User: The site I'm asking about is an awkward one for a binder: a greasy patch on helices, with charged and amide side chains crowded round it. A binder has to bury oily groups in the middle and still satisfy the polar rim. The target is a MarR family winged helix-turn-helix transcriptional regulator from Phyllobacteriaceae, and the binder is a nanobody. Here are the two sequences.

Target: MTVLDPAPSSSAVTPQRDTGVGFLPEKFDLALEAIAFVKAFRKQLLIEFEFAGLALTPAEARVLIILGQNEGLSQAQLAHILSCQPMTLVGILDRLEAADRVVRKRNEVDRRVKCIYLEPRGKALVPRVEAIVSALCNNAEQGVGEQHIELMRSGLSHMTGNLASPPSI
Starting nanobody: EVQLVESGGGLVQPGGSLRLSCAASGGTSSYNLMGWFRQAPGKEREFVAAIFLGGDYDAYADSVKGRFTISADNSKNTAYLQMNSLKPEDTAVYYCAKSSGRGTIDWGQGTLVTVSS

Backbone model:
């Protein structure tokens, strides 16, 4: 599951929309709604992880899920998948390694490259993290049709791509 | 509205066993995460175990792994905590809890478990 980590958002107090008078132009509404959803989902995910006895942040949980599907990714590959700064990933991996959940090993072909593997504790966590995340996704999606979910996913993916690529000249 | 009915507490000698149960009523949803927390006198409430009813999830605090088993009967909307090899440090009020998945946690009234020689 992907949790968008948007650019610095507006204050924690969500602007209240008023009929006929807006605090912000409506052209920003989609971006603000996306940010609000990400914040709500991350907040809820932390609550559920704590309730379930998991000592994980959403970022750490995402790393475990990705590795559960494909061990041996390099740090560069994993940072790319996460769309995060390399130093942010190093911090996440330091915490996971300190908890005996992952290990970083030098690549046998290119020793300058470190690849990330799950330790037994990390492997055991993956299905537990997946169960909570899946259930929370289903909970959040209640009342939204399957076709609308796919349209939102594809639209957000496209807009994210627009922001990452400079226009052609 | 969710109500939780706990039972099964009591006094037991070290090494003994108890089984707690917690039946949830009201508030039906697909998100059905239930758990047990405990609070010893003068201490903060701490996590013991959790389970998704009808799912493949369970988890335990390190201090109880291998001794406690959480299970569920989804048809009765009930969670069970089998507590074996009890130690004096397990003495606490045990609270059943249910997460709504929407920011609220419902708590039972608590049942006292006392482990003493």
């Amino acid at each position: 599951m992907t949790v968008l980590d948007p650019a610095p958002s507006s204050s924690a107090v969500t602007p209240q929309r008023d009929t006929g008078v807006g605090f912000l132009p409506e052209k920003f509404d989609l971006a603000l709604e996306a940010i609000a959803f990400v914040k709500a989902f991350r907040k809820q995910l932390l609550i559920e992880f704590e309730f379930a006895g998991l000592a994980l942040t959403p970022a750490e949980a995402r790393v475990l899920i990705i590795l559960g599907q494909n061990e041996g990714l390099s740090q560069a590959q994993l940072a790319h998948i996460l769309s995060c700064q390399p130093m942010t990933l190093v911090g996440i991996l330091d915490r996971l390694e300190a908890a005996d959940r992952v290990v970083r090993k030098r690549n046998e072909v290119d020793r300058r490259v470190k690849c990330i593997y799950l330790e037994p504790r990390g492997k055991a966590l993956v299905p537990r993290v997946e169960a909570i995340v899946s259930a929370l996704c289903n909970n959040a999606e209640q009342g939204v049709g399957e076709q609308h979910i796919e349209l939102m996913r594809s639209g957000l993916s496209h807009m994210t791509g627009n922001l990452a690529s400079p226009p052609s000249i | 509205e969710v109500q939780l009915v706990e039972s099964g507490g009591g006094l037991v000698q070290p090494g003994g066993s108890l089984r707690l149960s917690c039946a949830a009523s009201g508030g039906t949803s697909s998100y059905n995460l239930m758990g047990w927390f405990r609070q010893a006198p003068g201490k903060e409430r701490e996590f013991v175990a959790a389970i998704f009813l009808g799912g493949d999830y369970d988890a335990y605090a390190d201090s109880v792994k291998g001794r406690f088993t959480i299970s569920a009967d989804n048809s009765k909307n009930t969670a069970y905590l089998q507590m074996n090899s009890l130690k004096p440090e397990d003495t606490a009020v045990y609270y059943c809890a249910k997460s709504s998945g929407r920011g609220t946690i419902d708590w039972g009234q608590g049942t006292l478990v006392t482990v003493s020689s």

How does the starting design meet that surface?

Advisor: Its centre is the target's Phe51, which the binder's Leu33, Phe37, Phe47, Ala97, Ser99 and Ile105 all press against. Beside it, the binder's Phe52 and Tyr57 lie on the target's Ala131, Ile132 and Ala135. Around the rim, the target offers Gln44, Glu48, Arg128, Asn139 and Gln142 for polar contacts. Residue numbers simply count along each chain, not by an antibody scheme. Nobody has measured binding here: the structures and the outcomes alike come from computation.

User: Start with a double variant: leucine in place of Ala50, in the second binding loop, and glutamic acid in place of Gly101, in the third. Ala50 only grazes the target's Phe51 and Ala52, while Gly101 makes a backbone hydrogen bond to the target's Asn139. Is the predicted result a gain, a loss or no change?

Advisor: A large predicted loss, so the starting design remains the baseline. The model cannot place this variant with confidence, so its new contacts can't be read. Both replacements add bulk, and glutamic acid also adds charge, which may be hard to fit; the pair doesn't show which one matters.

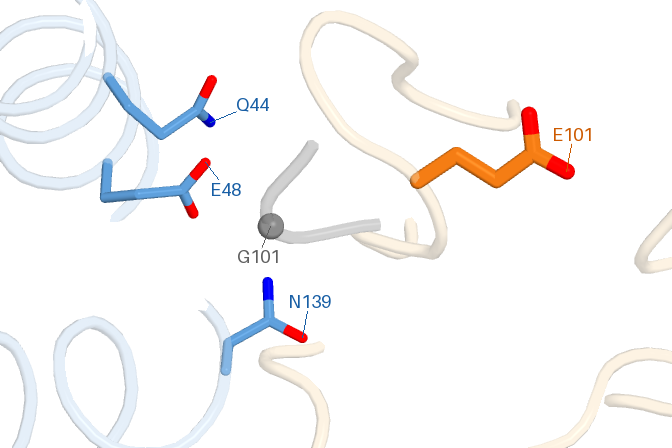
Glutamic acid (orange) in place of Gly101 (gray), laid onto the earlier design's pose, with the target's Gln44, Glu48 and Asn139 in blue. Only one of the repeated predictions is pictured each time, with dashes for its possible hydrogen bonds; only those that persist from model to model count as bonds in the text.

User: Next, phenylalanine in place of Tyr57, in the second loop. The tyrosine rests on the target's Ala52, Arg128, Ala131 and Ile132, and its side chain hydrogen-bonds to the backbone of Ala52. In the computational model, does the replacement tighten or loosen the complex?

Advisor: It is predicted to tighten the complex, and this variant becomes the new baseline. Phe57 keeps all the packing and gives up only the hydrogen bond. A likely reason is that a less polar ring suits this mostly oily patch.

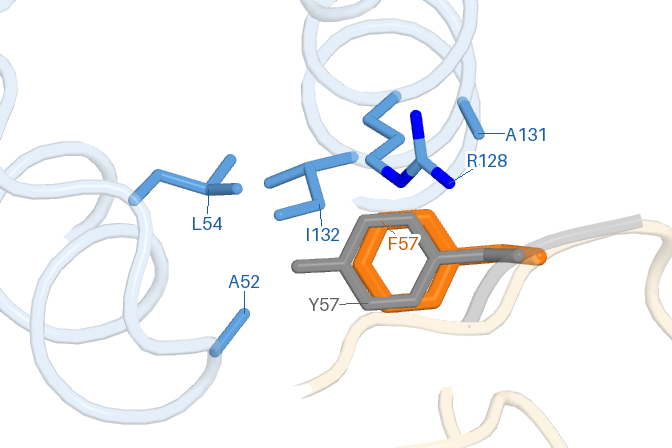
Phenylalanine in place of Tyr57, with the target's Ala52, Leu54, Arg128, Ala131 and Ile132.

User: Now aspartic acid in place of Ser29, in the first loop, together with proline in place of Gly103, in the third. Ser29 has only slight contact with the target's Asn139; Gly103 makes a backbone hydrogen bond to the target's Gln44. Does this variant represent a predicted improvement in binding?

Advisor: Yes, a predicted improvement, and both replacements are carried forward. Pro103 lightly touches the target's Gln44 and Ile47, and the backbone of the binder's Arg102 takes over the hydrogen bond to Gln44. The binder's Ala50 now packs against the target's Phe51, while Asp29 has no lasting contact. The extra oily packing may help, but the two replacements aren't separated.

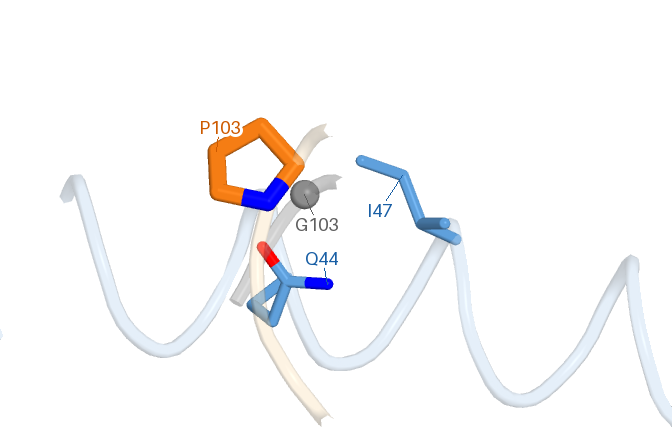
Proline in place of Gly103, with the target's Gln44 and Ile47.

User: Then histidine in place of Pro103, which has that light contact with the target's Gln44 and Ile47. Is it correct to say that this variant is predicted to outperform the baseline?

Advisor: Incorrect; it is predicted to underperform, and Pro103 stays. The backbone of His103 hydrogen-bonds to the target's Gln44, but Arg102 loses its own backbone bond to the same residue. That is an even trade, so the contacts alone don't explain the drop.

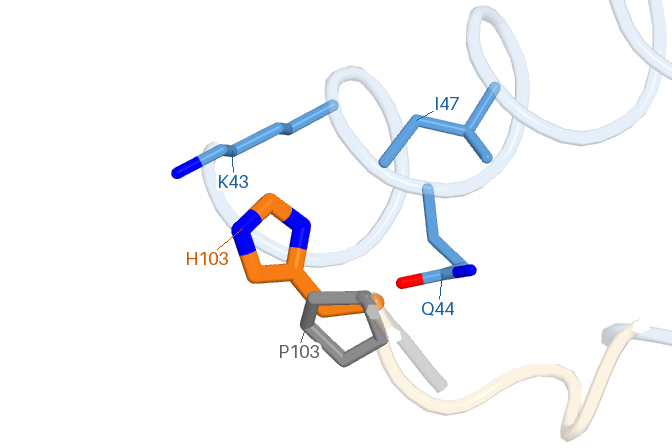
Histidine in place of Pro103, with the target's Lys43, Gln44 and Ile47.

User: What about serine in place of Gly101 along with glycine in place of Pro103? In the starting design, Gly101 reaches the target's Asn139 through its backbone, and Pro103 grazes Gln44 and Ile47. Tell me whether the model leaves the binder better or worse off than the baseline.

Advisor: Much worse, by prediction; the baseline is unchanged. No confident placement comes out, so there are no new contacts to interpret. Serine is larger and more polar than glycine, which may matter at position 101, but the change at 103 could equally contribute.

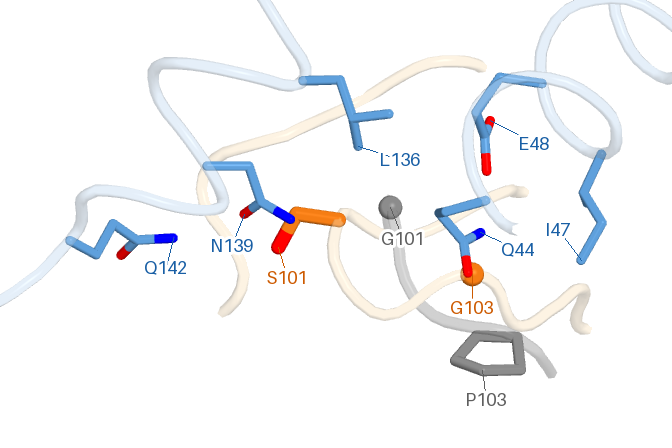
Serine in place of Gly101 and glycine in place of Pro103, laid onto the earlier design's pose, with the target's Gln44, Ile47, Glu48, Leu136, Asn139 and Gln142.

User: Methionine in place of Asp58, in the second loop, with tyrosine in place of Pro103. Asp58 holds the target's Arg128 through a backbone hydrogen bond, and Pro103 still has its light contacts. True or false: this would boost the binder's predicted affinity.

Advisor: False; predicted affinity drops sharply, and the baseline stands. Tyr103 gains plenty, packing on the target's Lys43, Gln44 and Ile47 and hydrogen-bonding to Gln44 and the backbone of Ala40. But the whole pose shifts, Met58 merely grazes Arg128, and the binder's Ala50 and Arg102 lose their contacts. Swapping an acid for a neutral side chain beside an arginine may be part of the cost, though the pair leaves that open.

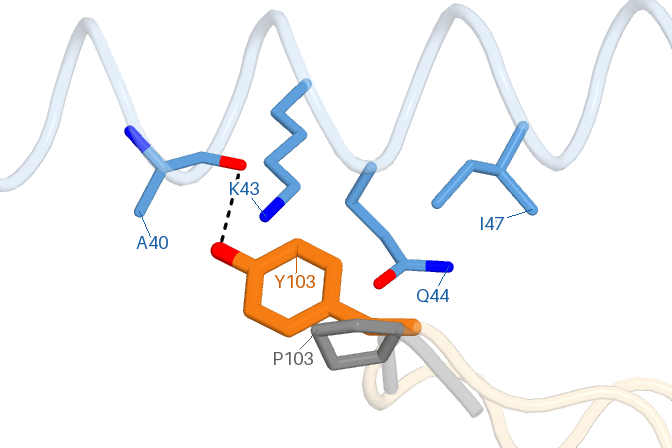
Tyrosine in place of Pro103, with the target's Ala40, Lys43, Gln44 and Ile47.

User: Phenylalanine in place of Tyr31, in the first loop. The tyrosine hydrogen-bonds to the target's Glu48 and packs on Glu48, Ala135, Leu136 and Asn139. Predicted gain, loss or no change?

Advisor: No real change is predicted, so the baseline keeps Tyr31. Phe31 retains the packing and loses the hydrogen bond to Glu48. The aromatic ring probably does most of the work here, with the hydroxyl adding little.

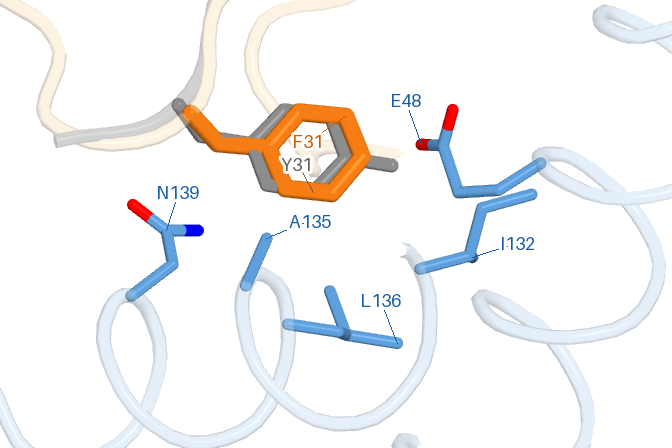
Phenylalanine in place of Tyr31, with the target's Glu48, Ile132, Ala135, Leu136 and Asn139.

User: Two third-loop replacements: valine in place of Ala97, which packs on the target's Phe51, and isoleucine in place of Pro103, near Gln44 and Ile47. In the model, do they tighten or loosen the complex?

Advisor: They are predicted to loosen it greatly; the baseline is kept. Yet Val97 still packs on Phe51, the backbone of Ile103 bonds to the target's Gln44, and the binder's Ile105 gains packing on Ile47. These contacts don't explain the loss.

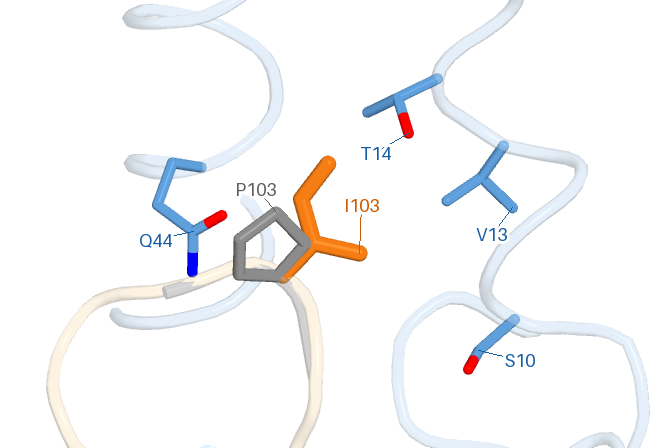
Isoleucine in place of Pro103, with the old binder laid onto the new pose and the target's Ser10, Val13, Thr14 and Gln44.

User: Glutamic acid in place of Phe57, whose ring covers the target's Ala52, Arg128, Ala131 and Ile132. Arg128 is positively charged, so does this variant represent a predicted improvement?

Advisor: No, a severe predicted regression, and Phe57 stays. The model finds no placement it trusts. Glutamic acid might have paired with Arg128, but it gives up an aromatic surface and puts charge against alanines and an isoleucine, which probably outweighs any such benefit.

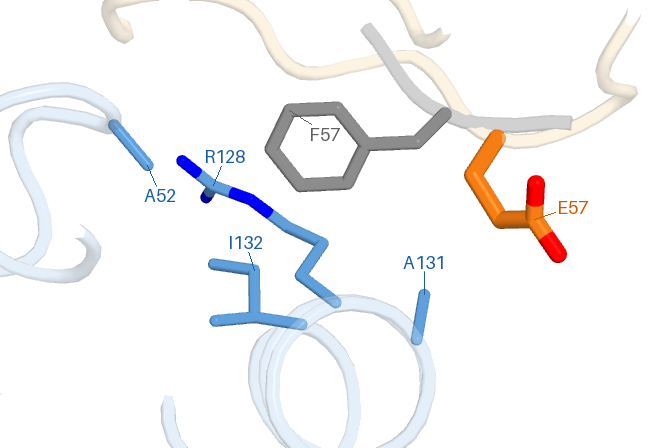
Glutamic acid in place of Phe57, with the target's Ala52, Arg128, Ala131 and Ile132.

User: Isoleucine in place of Ser30, in the first loop, plus alanine in place of Ile105, in the third. Ser30 lightly touches the target's Asn139 and Gln142; Ile105 packs on Phe51. Is it correct that this variant is predicted to outperform the baseline?

Advisor: Incorrect; it is predicted to fall far short, and the baseline holds. Ile30 packs on the target's Gln142 and Ala105 still reaches Phe51, but the binder's Ala50 loses its packing there. The smaller alanine may leave the oily centre less well filled, though the isoleucine's share is unknown.

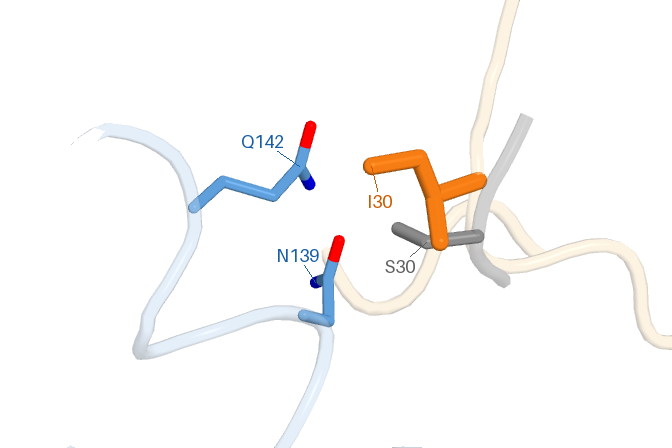
Isoleucine in place of Ser30, with the target's Asn139 and Gln142.

User: Isoleucine in place of Ser100, in the third loop, where the serine's backbone hydrogen-bonds to the target's Asn139. Tell me whether the prediction is better or worse than the baseline.

Advisor: Worse, so Ser100 remains. The backbone hydrogen bond to Asn139 survives, and the recorded contacts offer no explanation. One possibility is that an oily side chain gains nothing where it has no target surface to cover.

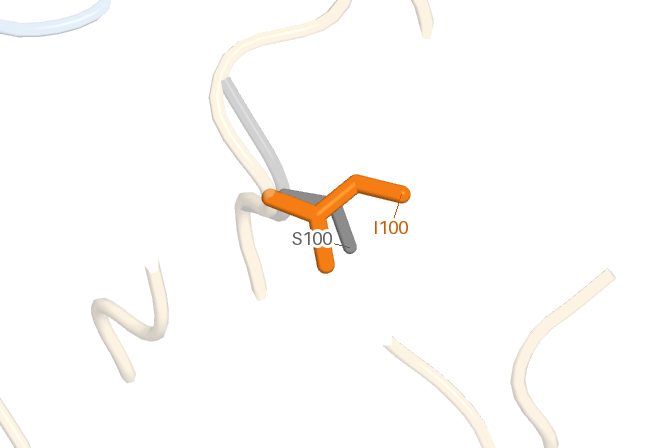
Isoleucine in place of Ser100, with no target residue close enough to be drawn.

User: Now phenylalanine in place of Tyr31 again, this time with leucine in place of Phe52, in the second loop. Tyr31 has its hydrogen bond to the target's Glu48 and its packing; Phe52 rests on the target's Ile132 and Ala135. True or false: predicted affinity rises.

Advisor: True, predicted affinity goes up, and both replacements join the baseline. Leu52 packs on the target's Ala131 and Ala135. Phe31 adds Ile132 to its packing, and the first loop now grips the target's Asn139: Asp29 through its side chain, Ser30 and Phe31 through their backbones. In exchange, Gly101 loses its bond to Asn139 and Phe57 its packing on Ala131. Since phenylalanine at 31 alone changed little, the gain seems to need Leu52, alone or in combination; its smaller side chain may let the first loop settle closer.

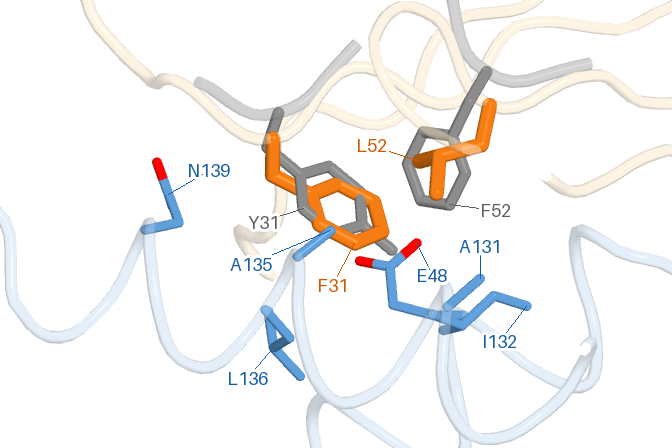
Phenylalanine in place of Tyr31 and leucine in place of Phe52, with the target's Glu48, Ala131, Ile132, Ala135, Leu136 and Asn139.

User: Lysine in place of Arg102, in the third loop, whose backbone hydrogen-bonds to the target's Gln44. Predicted gain, loss or no change?

Advisor: No clear change, so Arg102 stays. Lys102 keeps the backbone bond to Gln44, and the binder's Thr28 gains one to Gln142. Lysine preserves the positive charge, and the contact that counts here comes from the backbone, so a level result is reasonable.

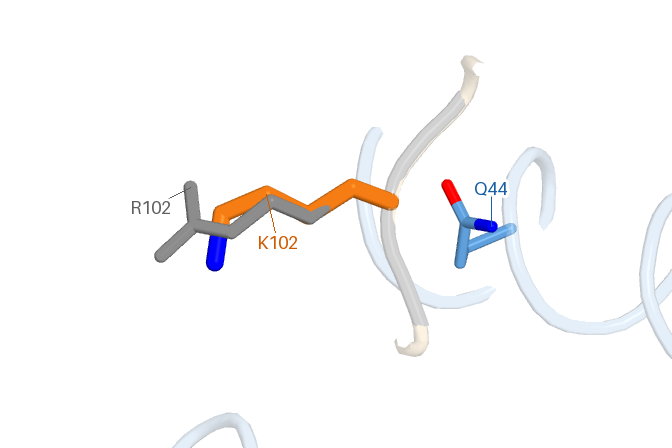
Lysine in place of Arg102, with the target's Gln44.

User: Tyrosine in place of Lys98 and arginine in place of Pro103, both in the third loop. Lys98 brushes the target's Phe51, and Pro103 brushes Gln44 and Ile47. In the model, do they tighten or loosen the complex?

Advisor: They are predicted to loosen it a great deal, and the baseline is unchanged. Tyr98 and Arg103 make only slight contacts. Gly101 and Arg102 gain hydrogen bonds to the target's Asn139, and Leu33 packs on Ile132, but Asp29 and Ser30 let go of Asn139. Losing that first-loop grip may be the larger effect; which replacement causes it is unclear.

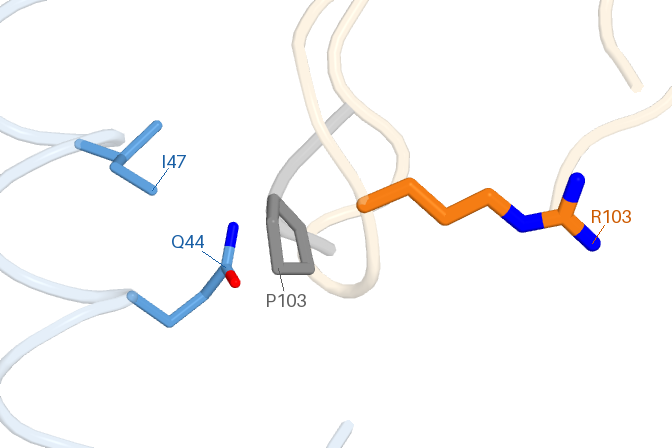
Arginine in place of Pro103, with the target's Gln44 and Ile47.

User: Leucine in place of Phe31 and isoleucine in place of Leu33, both in the first loop. Phe31 packs on the target's Glu48, Ile132, Ala135, Leu136 and Asn139, with a backbone bond to Asn139; Leu33 packs on Phe51. Does this variant represent a predicted improvement?

Advisor: No, a large predicted regression; the baseline remains. The model has no confident placement for it. Losing the aromatic ring at 31 is a plausible cause, but the change at 33 can't be excluded.

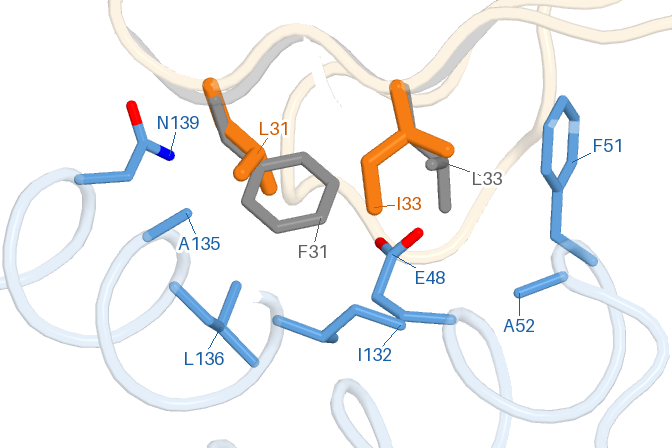
Leucine in place of Phe31 and isoleucine in place of Leu33, laid onto the earlier design's pose, with the target's Glu48, Phe51, Ala52, Ile132, Ala135, Leu136 and Asn139.

User: Lastly, tyrosine in place of Phe57, restoring the original residue. Phe57 now packs on the target's Ala52, Leu54, Arg128 and Ile132. Is it correct that this variant is predicted to outperform the baseline?

Advisor: Incorrect; predicted performance is on par, so Phe57 stays. Tyr57 keeps the packing and regains its side-chain hydrogen bond to the backbone of Ala52, while the binder's Leu33 and Ala50 also pack on Ala52. The added polarity and the added bond may roughly cancel in this setting.

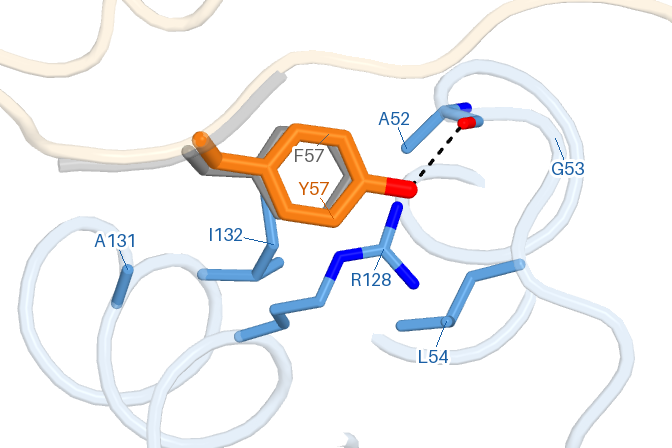
Tyrosine in place of Phe57, with the target's Ala52, Gly53, Leu54, Arg128, Ala131 and Ile132.

User: Which design is the overall best, then?

Advisor: The one that introduced Phe31 and Leu52, which also carries Asp29, Phe57 and Pro103. It is predicted to be far better than the start, with a confidently modelled interface.

Final nanobody: EVQLVESGGGLVQPGGSLRLSCAASGGTDSFNLMGWFRQAPGKEREFVAAILLGGDFDAYADSVKGRFTISADNSKNTAYLQMNSLKPEDTAVYYCAKSSGRPTIDWGQGTLVTVSS

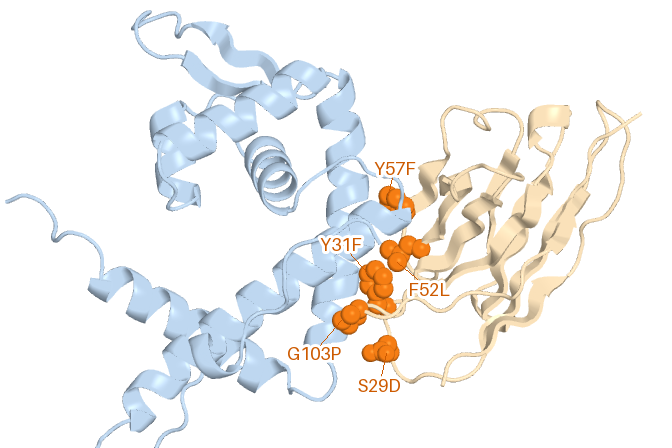
The whole final complex, target in pale blue and binder in pale orange, with the side chains that differ from the start as orange spheres.

User: So what does this target want from a binder?

Advisor: The predictions favor an oily core with a polar edge. Around the target's Phe51, the binder's Leu33, Phe37, Ala50, Ala97 and Ile105 supply modest, nonpolar packing; the paired changes at 33, 50, 97 and 105 all did worse, though none was tested alone.

Position 57 wants an aromatic ring: phenylalanine or tyrosine serves, while glutamic acid is strongly disfavored. Position 31 also appears to want a ring, with or without the hydroxyl; leucine fared badly there, but alongside another change. At 52, leucine is favored together with Phe31.

On the rim, Asp29 and Ser30 hydrogen-bond to the target's Asn139, Ser99 to Glu48, and the backbone of Asp58 to Arg128. Asp29 arrived with Pro103, so its own value is unproven. Position 102 accepts arginine or lysine, since its backbone makes the contact with Gln44.

In the third loop, keep Ser100 rather than isoleucine, and preferably Gly101, since both variants that enlarged it did much worse, each with a second change. Proline is the best choice seen at 103: histidine alone is worse, and glycine, tyrosine, isoleucine and arginine all appeared in losing pairs. Avoid charge against the oily patch, and don't judge a replacement by its new contacts alone: several variants gained contacts and were still predicted to bind less well.